Interviewer: What is the target, and what does it do? Its sequence is: MEINVIEDKKGRLVFELHGEGHGFCNALKSALWQQKGVKVAGYNVDHPLTGVPTFVVEADNPRAALKAAAEQLKKDLDELAKEVKKL
The starting binder, a 118-residue nanobody, is: QVQLVESGGGLVQAGGSLRLSCAASGSSFSTYHMGWYRQAPGKQRDFLAVIKIDGTTEYADSVKGRFTISRDNAKNTAYLQMNSLKVEDTAVYYCAAIAAYGDMQDYWGQGTQVTVSS

This is the structural model for those sequences.
Amino acid sequence: MEINVIEDKKGRLVFELHGEGHGFCNALKSALWQQKGVKVAGYNVDHPLTGVPTFVVEADNPRAALKAAAEQLKKDLDELAKEVKKL
Amino acid sequence: QVQLVESGGGLVQAGGSLRLSCAASGSSFSTYHMGWYRQAPGKQRDFLAVIKIDGTTEYADSVKGRFTISRDNAKNTAYLQMNSLKVEDTAVYYCAAIAAYGDMQDYWGQGTQVTVSS
């Protein structure tokens, strides 16, 4: 997984997420919408042949929102691991 | 699949008020964050407000204190109360349903025109 920043200005971050598909991108989108101050969060896969997801995040602080969303995904995985241990 | 229909737009004088409605059909409304956006001619679509599934809200700085987003899950409807309207609020207003769980697709309404005259 690699992040390529396309646009980075006050209140708006656009980046490509290389090496990931719809499954991870939907999880990240959902985690972004859990963060305070998020106004726009979504991704698009422009061309089936290129296959690179591009995210747009508009927020009070988009980089902080992205960081917090990544931490939320880690927390969600930890919670899943705990539930799996109970099986 | 969700279908969204905006209503309540129209012509209003500066300083006036309008209430927009966004009626949803098809899917479970309570599992979507609901948002309002607008687009003036020749400009990008701008974020205005969002009300999340837990009832929390976010607003664009340009509309804080003037606009209030709300939802009624029993009626499958989101609302935008717009007060103290200005000529620069003139735009097509769009409602969006943003999936909170697992669903990859967001849905958009067709838009309703709001025109604010001086």

Designer: The target is Rpo11, a subunit of DNA-directed RNA polymerase, from a Candidatus Woesearchaeota archaeon; the sequence may be one domain of it. Residues are numbered sequentially along each chain, not by an antibody scheme. The structures and the binding outcomes alike come from computation; nothing here is measured, so whether any of these designs really binds is unknown.

Interviewer: Where on the target does the binder sit?

Designer: On a helix running through the target's His22, Asn26, Lys29, Ser30, Trp33 and Gln34, the loop after it from Gln35 to Val38, and the strand from Lys39 to Asn44, ending at Val45. So the site offers one large aromatic ring, several lysines and some exposed backbone. In the starting model, the binder's His33, Val50 and Ile98 lie against the target's Trp33. Its framework residues Tyr37 and Phe47 meet the target's Lys39.

Interviewer: Start with a triple mutation, E58H/A100L/D106W. What happens to binding if we go with it?

Designer: It is predicted to get weaker, so the starting sequence remains the working design. Glu58, in CDR2, uses its side chain to hydrogen-bond the backbone of the target's Gly37, though it also sits near the target's Asp60, a like charge. In CDR3, the backbone of Ala100 bonds to the target's Ser30, and Asp106 forms a salt bridge with the target's Lys29. The model can't place any of the three replacements dependably. Tryptophan has no charge to pair with Lys29, which may contribute, but the three changes can't be separated.

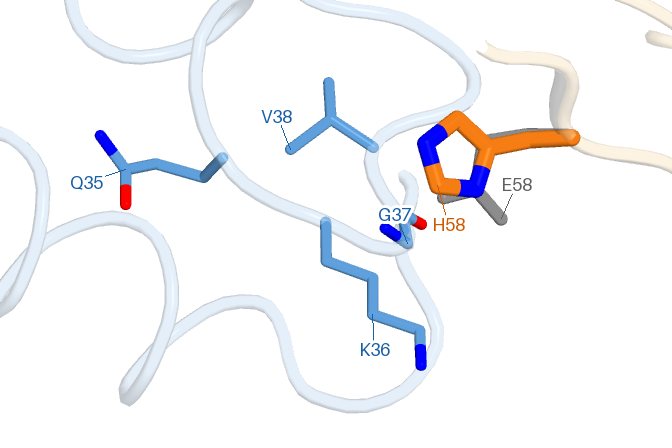
Close-up of E58H laid onto the earlier design's pose, with the old side chain in gray, the new one in orange and the target's Gln35, Lys36, Gly37 and Val38 in blue. Throughout, dashed lines are the polar contacts of just the one model drawn; a bond that most other predictions lack is treated as absent in the text.

Interviewer: Is the V50Y version a better binder than the working design?

Designer: No, it's predicted to be a poorer one, and Val50 stays. This CDR2 valine is a small greasy side chain resting against the target's Trp33. Tyrosine is much larger, and the model gives it no reliable position. My inference is that the space beside Trp33 suits a compact side chain better than a bulky ring.

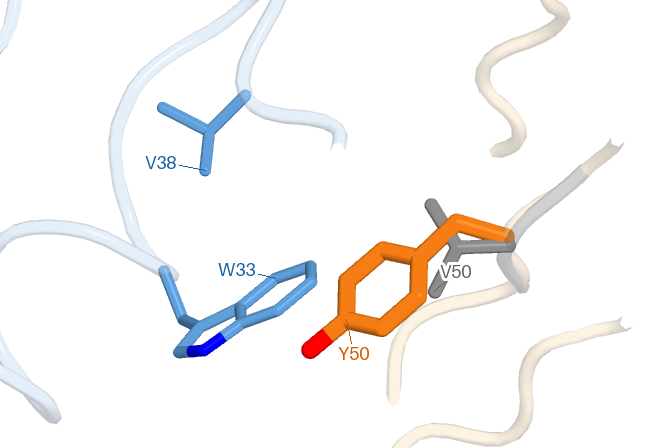
Close-up of V50Y laid onto the earlier design's pose, with the target's Trp33 and Val38.

Interviewer: How does K52G look for binding?

Designer: Poor; predicted binding deteriorates, and the mutation is dropped. Lys52, also in CDR2, reaches with its side chain to the backbone of the target's Trp33 and Gln35. Glycine has no side chain to make those hydrogen bonds, which probably explains the loss, although the glycine version's own pose is uncertain.

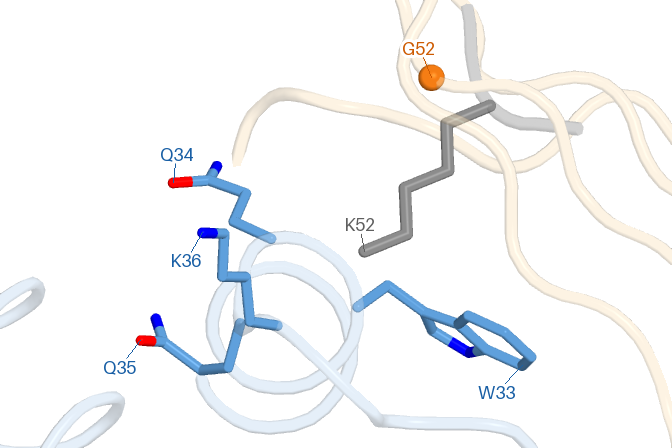
Close-up of K52G, with the target's Trp33, Gln34, Gln35 and Lys36.

Interviewer: Next is K52L/E58F/D106N. What does that do to binding?

Designer: It is expected to weaken it, so the working design is unchanged. All three positions lose a charged side chain: Lys52, which bonds to the backbone of Trp33 and Gln35; Glu58, which bonds to the backbone of Gly37; and Asp106, which pairs with Lys29. Leucine and phenylalanine can't form hydrogen bonds through their side chains, and asparagine carries no charge for the lysine. That fits the result, but the model doesn't settle the new side chains, and no single mutation can be blamed.

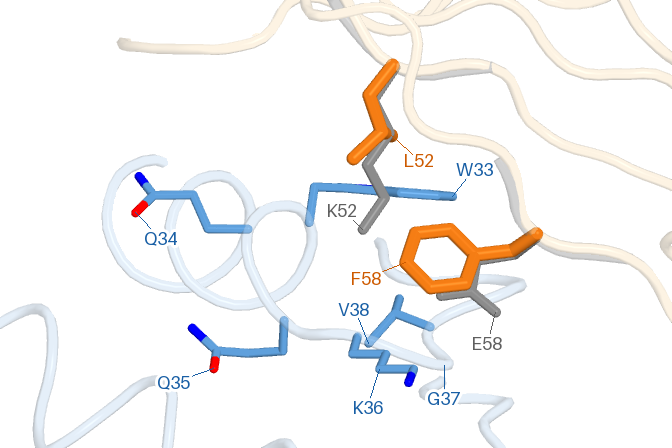
Close-up of E58F and K52L laid onto the earlier design's pose, with the target's Trp33, Gln34, Gln35, Lys36, Gly37 and Val38.

Interviewer: Is the design with K52I/Y59Q/D106G a better binder than the working one?

Designer: No, the prediction makes it a poorer binder, and none of the three is kept. Isoleucine can't replace the hydrogen bonds of Lys52, and glycine can't replace the charge of Asp106. Tyr59, at the edge of CDR2, only grazes the target's Lys39, so it has less to lose. I'd suspect the two lost polar anchors, but the mutations came together and the new positions are unclear.

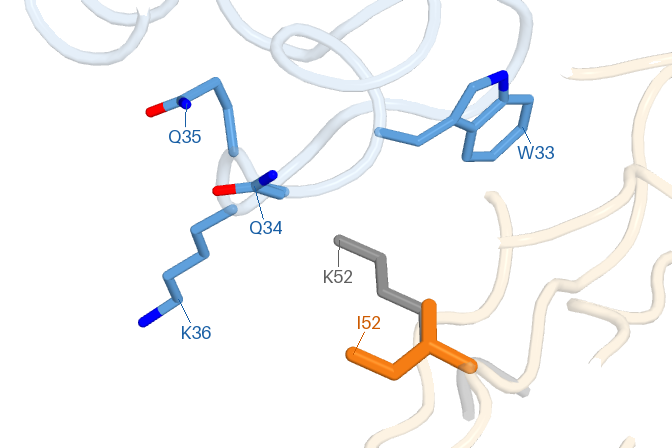
Close-up of K52I laid onto the earlier design's pose, with the target's Trp33, Gln34, Gln35 and Lys36.

Interviewer: How does H33F look, on its own?

Designer: Poor; binding is predicted to deteriorate, and His33 stays. This CDR1 histidine lies against the target's Trp33. Phenylalanine is aromatic too and could in principle do the same, yet the model finds no trustworthy placement for it. The contacts don't explain why. Phenylalanine is larger and lacks histidine's polar nitrogens, and either difference could matter.

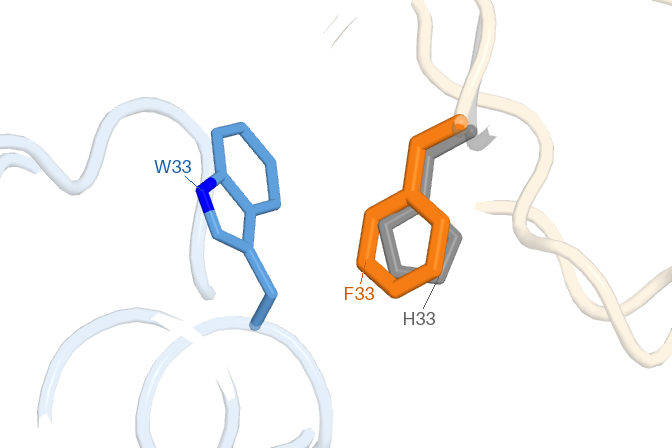
Close-up of H33F, with the target's Trp33.

Interviewer: What happens to binding if we go with Y59I?

Designer: Nothing really; the prediction is roughly unchanged, so the working design keeps Tyr59. The tyrosine has only a marginal contact with the target's Lys39, and isoleucine has no lasting contact at all. With so little at stake, a neutral result is what I'd expect.

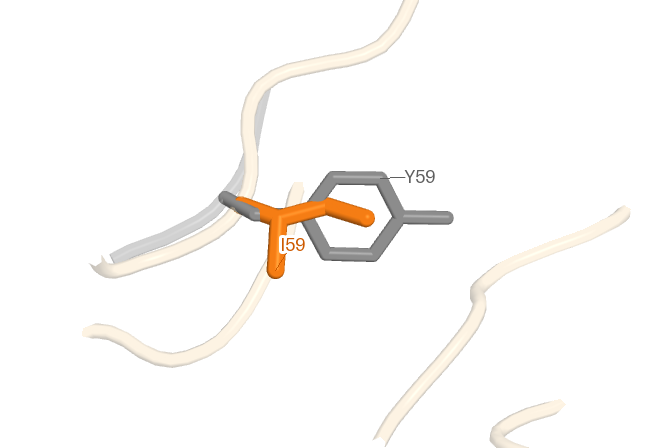
Close-up of Y59I, where no target residue is close enough to be drawn.

Interviewer: Now Y59I again, joined by two CDR3 mutations: Y59I/A99H/M104E. Is that a better binder than the working design?

Designer: Yes, by a large predicted margin, and all three mutations become part of the working design. Position 99 has no steady contact with the target before or after, and neither does Ile59. The visible change is at 104. Met104 merely skirts the target's Lys29. Glu104 lies against the target's Tyr43, its side chain bonds to the backbone of Val45, and its own backbone bonds to Asn26 and Lys29. A polar, charged side chain that can form hydrogen bonds plausibly suits this spot better than methionine. Y59I alone is neutral, but A99H was never tested alone, so Glu104 is the likely source, not a proven one.

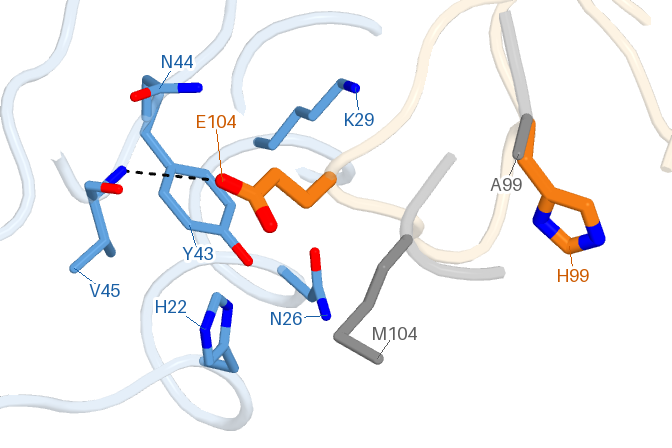
Close-up of M104E and A99H, with the target's His22, Asn26, Lys29, Tyr43, Asn44 and Val45.

Interviewer: How does E58D look in that new background?

Designer: Promising: predicted binding improves again, and Asp58 is carried forward. Aspartate has the same charge as glutamate but a shorter side chain. It still bonds to the backbone of Gly37, while the glutamate's packing on Gly37 and its closeness to the target's Asp60 both disappear. Elsewhere, Glu104 gains a hydrogen bond to the target's Asn44. Less repulsion from Asp60 is a reasonable inference for the gain.

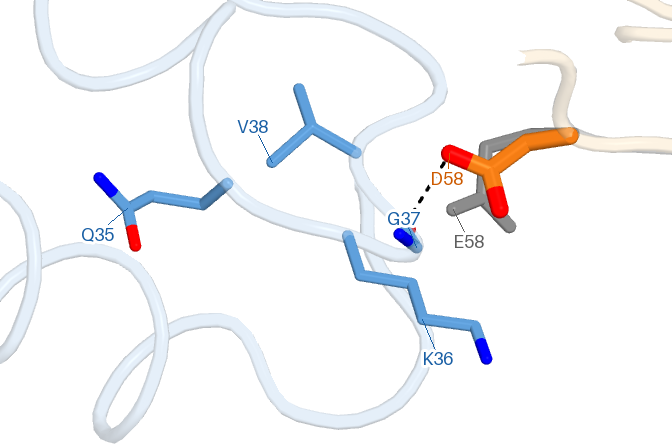
Close-up of E58D, with the target's Gln35, Lys36, Gly37 and Val38.

Interviewer: What does D106L do to binding?

Designer: It is predicted to weaken it severely, so Asp106 stays. This is the position tested by itself: the aspartate near the end of CDR3 holds a salt bridge with the target's Lys29. Leucine is uncharged and greasy, so it can't form one, and the model gives it no dependable pose. Losing that charge pair is the likeliest reason.

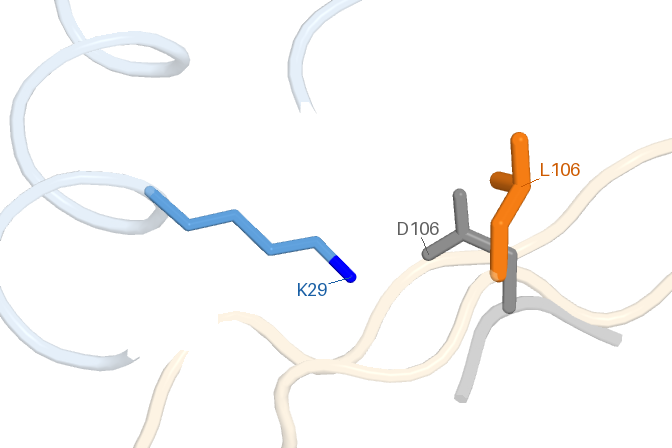
Close-up of D106L laid onto the earlier design's pose, with the target's Lys29.

Interviewer: Is the G102L version a better binder than the working design?

Designer: No, it's predicted to be a far poorer one, and Gly102 is retained. This CDR3 glycine sits just within reach of the target's Asn26 and Ser30 without a substantial contact to either. Leucine adds a sizeable side chain that the model can't place convincingly. I infer that there is little spare room here.

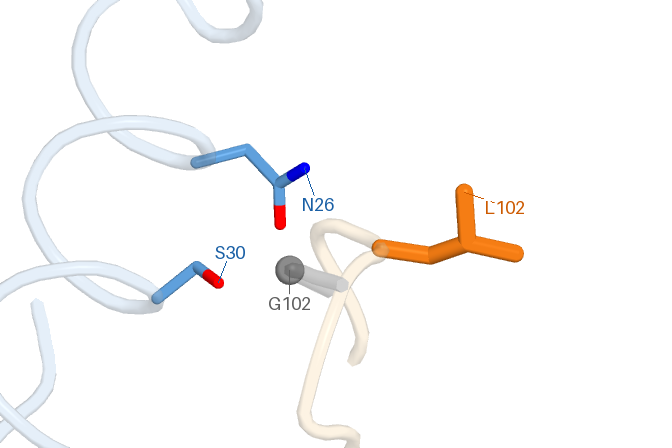
Close-up of G102L, with the target's Asn26 and Ser30.

Interviewer: How does the triple H33D/Y101G/E104L look?

Designer: Poor; predicted binding drops a long way, and all three are set aside. His33 lies on Trp33, Tyr101 only brushes the target's Ser30, and Glu104 holds its cluster of bonds around Asn26, Lys29, Asn44 and Val45 while lying against Tyr43. Leucine can't make Glu104's side-chain hydrogen bonds, which may account for much of the damage. Still, the new poses are unreliable, and the three effects can't be told apart.

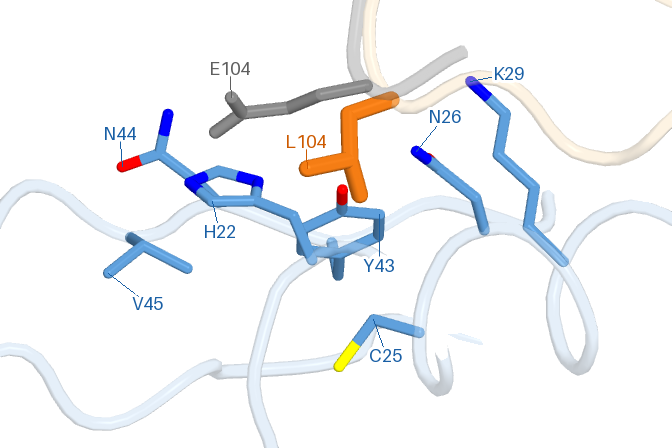
Close-up of E104L laid onto the earlier design's pose, with the target's His22, Cys25, Asn26, Lys29, Tyr43, Asn44 and Val45.

Interviewer: What happens to binding if we go with D58A?

Designer: It is expected to get much weaker, so Asp58 remains. The aspartate's side chain bonds to the backbone of the target's Gly37. Alanine's small methyl group can't form that bond, which is probably why this single mutation costs so much, though the alanine version's pose is itself doubtful.

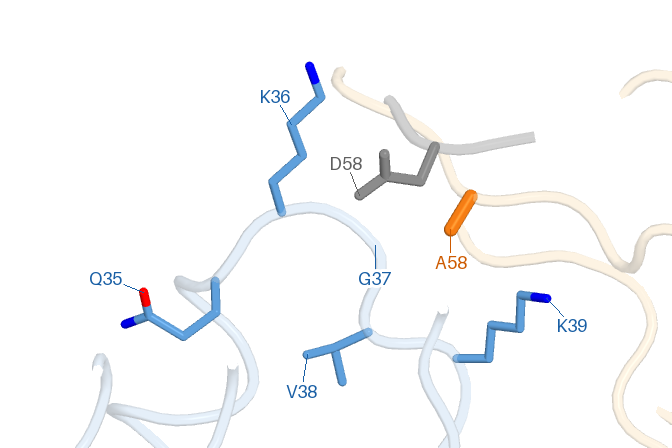
Close-up of D58A, with the target's Gln35, Lys36, Gly37, Val38 and Lys39.

Interviewer: Lys52 once more, this time K52Y. Better than the working design?

Designer: No, it's predicted to be far poorer, and Lys52 stays. Tyrosine can form hydrogen bonds, but it is a bulky ring without lysine's charge or flexibility. The model doesn't show it taking over the bonds to the backbone of Trp33 and Gln35. A long, flexible side chain seems to be what reaches them.

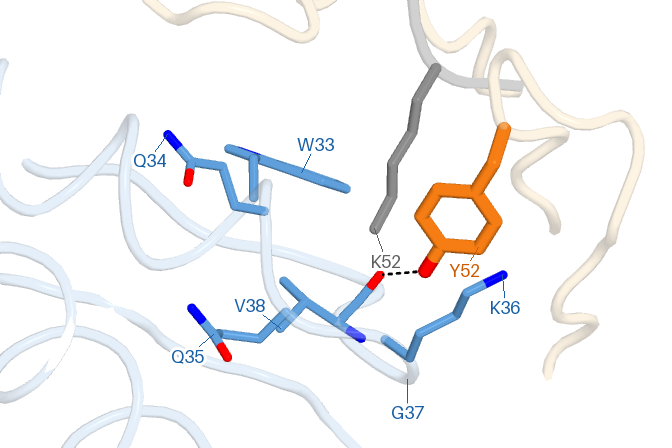
Close-up of K52Y, with the target's Trp33, Gln34, Gln35, Lys36, Gly37 and Val38.

Interviewer: And H33F, repeated in the current working design?

Designer: Poor; binding is predicted to fall sharply, so His33 is kept. As before, histidine rests on the target's Trp33 and phenylalanine gets no confident placement. The contacts still don't say why one aromatic ring serves and the other doesn't, but the preference holds in both backgrounds.

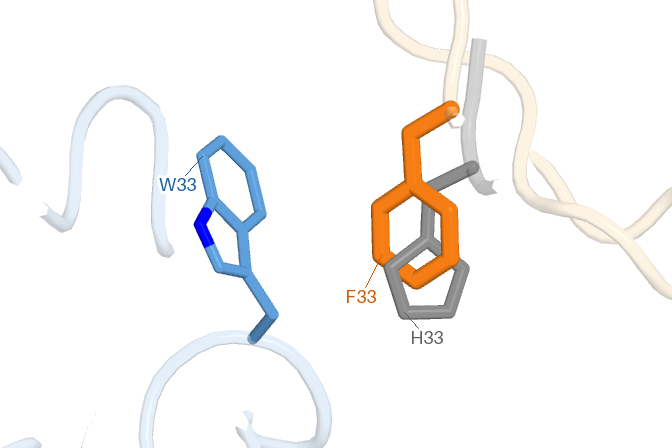
Close-up of H33F in the later background, with the target's Trp33.

Interviewer: What does Y101G do by itself?

Designer: It is predicted to improve binding, and Gly101 joins the working design. Tyr101 had only a glancing contact with Ser30; glycine has similarly slight ones with Asn26 and Ser30. Glu104 even loses its backbone bond to Lys29, so the contacts don't explain the gain. Perhaps removing a bulky ring that contributed little lets the loop settle better, but that is a guess.

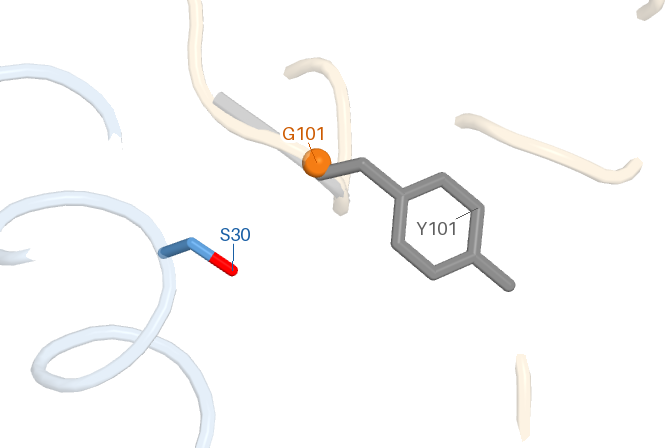
Close-up of Y101G, with the target's Ser30.

Interviewer: Last, G102N. Is it a better binder than the working design?

Designer: No, it's predicted to be a much poorer binder, so Gly102 stays. Asparagine is polar where leucine was greasy, yet neither is placed with confidence and both are predicted to do badly. What they share is size, which again suggests a tight spot near Asn26 and Ser30.

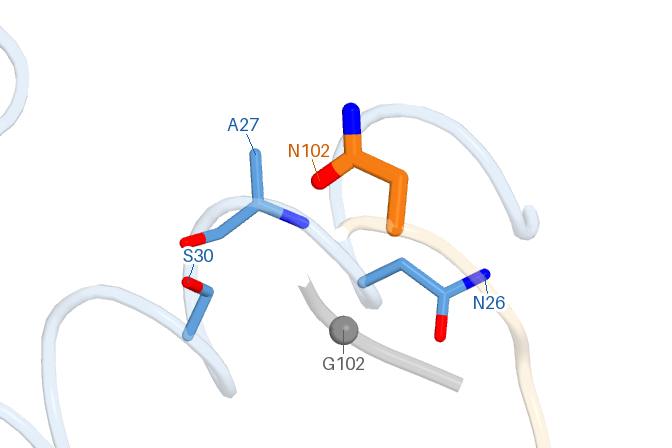
Close-up of G102N, with the target's Asn26, Ala27 and Ser30.

Interviewer: Which design comes out best overall?

Designer: The one carrying E58D/Y59I/A99H/Y101G/M104E, predicted to bind far better than the start. In its final model, Asp58 also forms a salt bridge with the target's Lys36, and the backbone of Asp103 bonds to Lys29. Its sequence is: QVQLVESGGGLVQAGGSLRLSCAASGSSFSTYHMGWYRQAPGKQRDFLAVIKIDGTTDIADSVKGRFTISRDNAKNTAYLQMNSLKVEDTAVYYCAAIHAGGDEQDYWGQGTQVTVSS

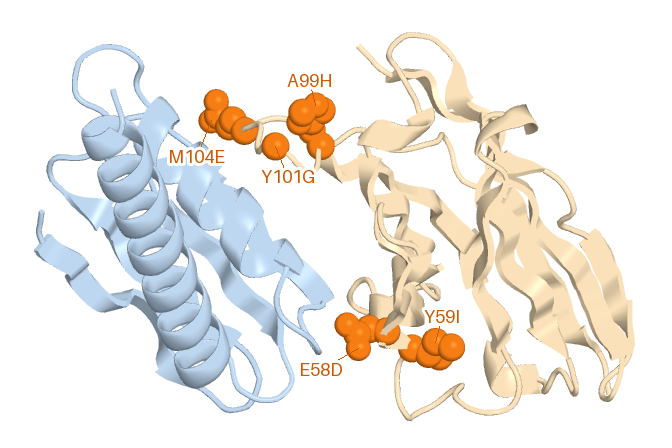
The whole final complex, with the target in pale blue, the binder in pale orange and the side chains that differ from the start as orange spheres.

Interviewer: So what does this target want from a binder?

Designer: Around the target's Trp33, the predictions favor histidine at 33 over phenylalanine and a compact valine at 50 over tyrosine. Ile98 lies there too, but was never varied. At 52 they favor lysine, which reaches the backbone of Trp33 and Gln35; glycine and tyrosine each fail alone, and leucine and isoleucine fail in combinations. At 58 they favor a short acid: aspartate beats glutamate, and alanine is costly. At 106, keep an acid to pair with Lys29; leucine alone is very damaging.

At 104, glutamate looks well matched to the polar groups around Asn26, Asn44 and Val45, though that rests on mutations made together. Position 102 favors glycine, with larger side chains best avoided. Glycine also helps at 101, for reasons the contacts leave open, while 59 tolerates isoleucine. In short, the predictions favor small or polar side chains placed to meet the target's lysines and exposed backbone, and they warn against trading those anchors for grease or bulk.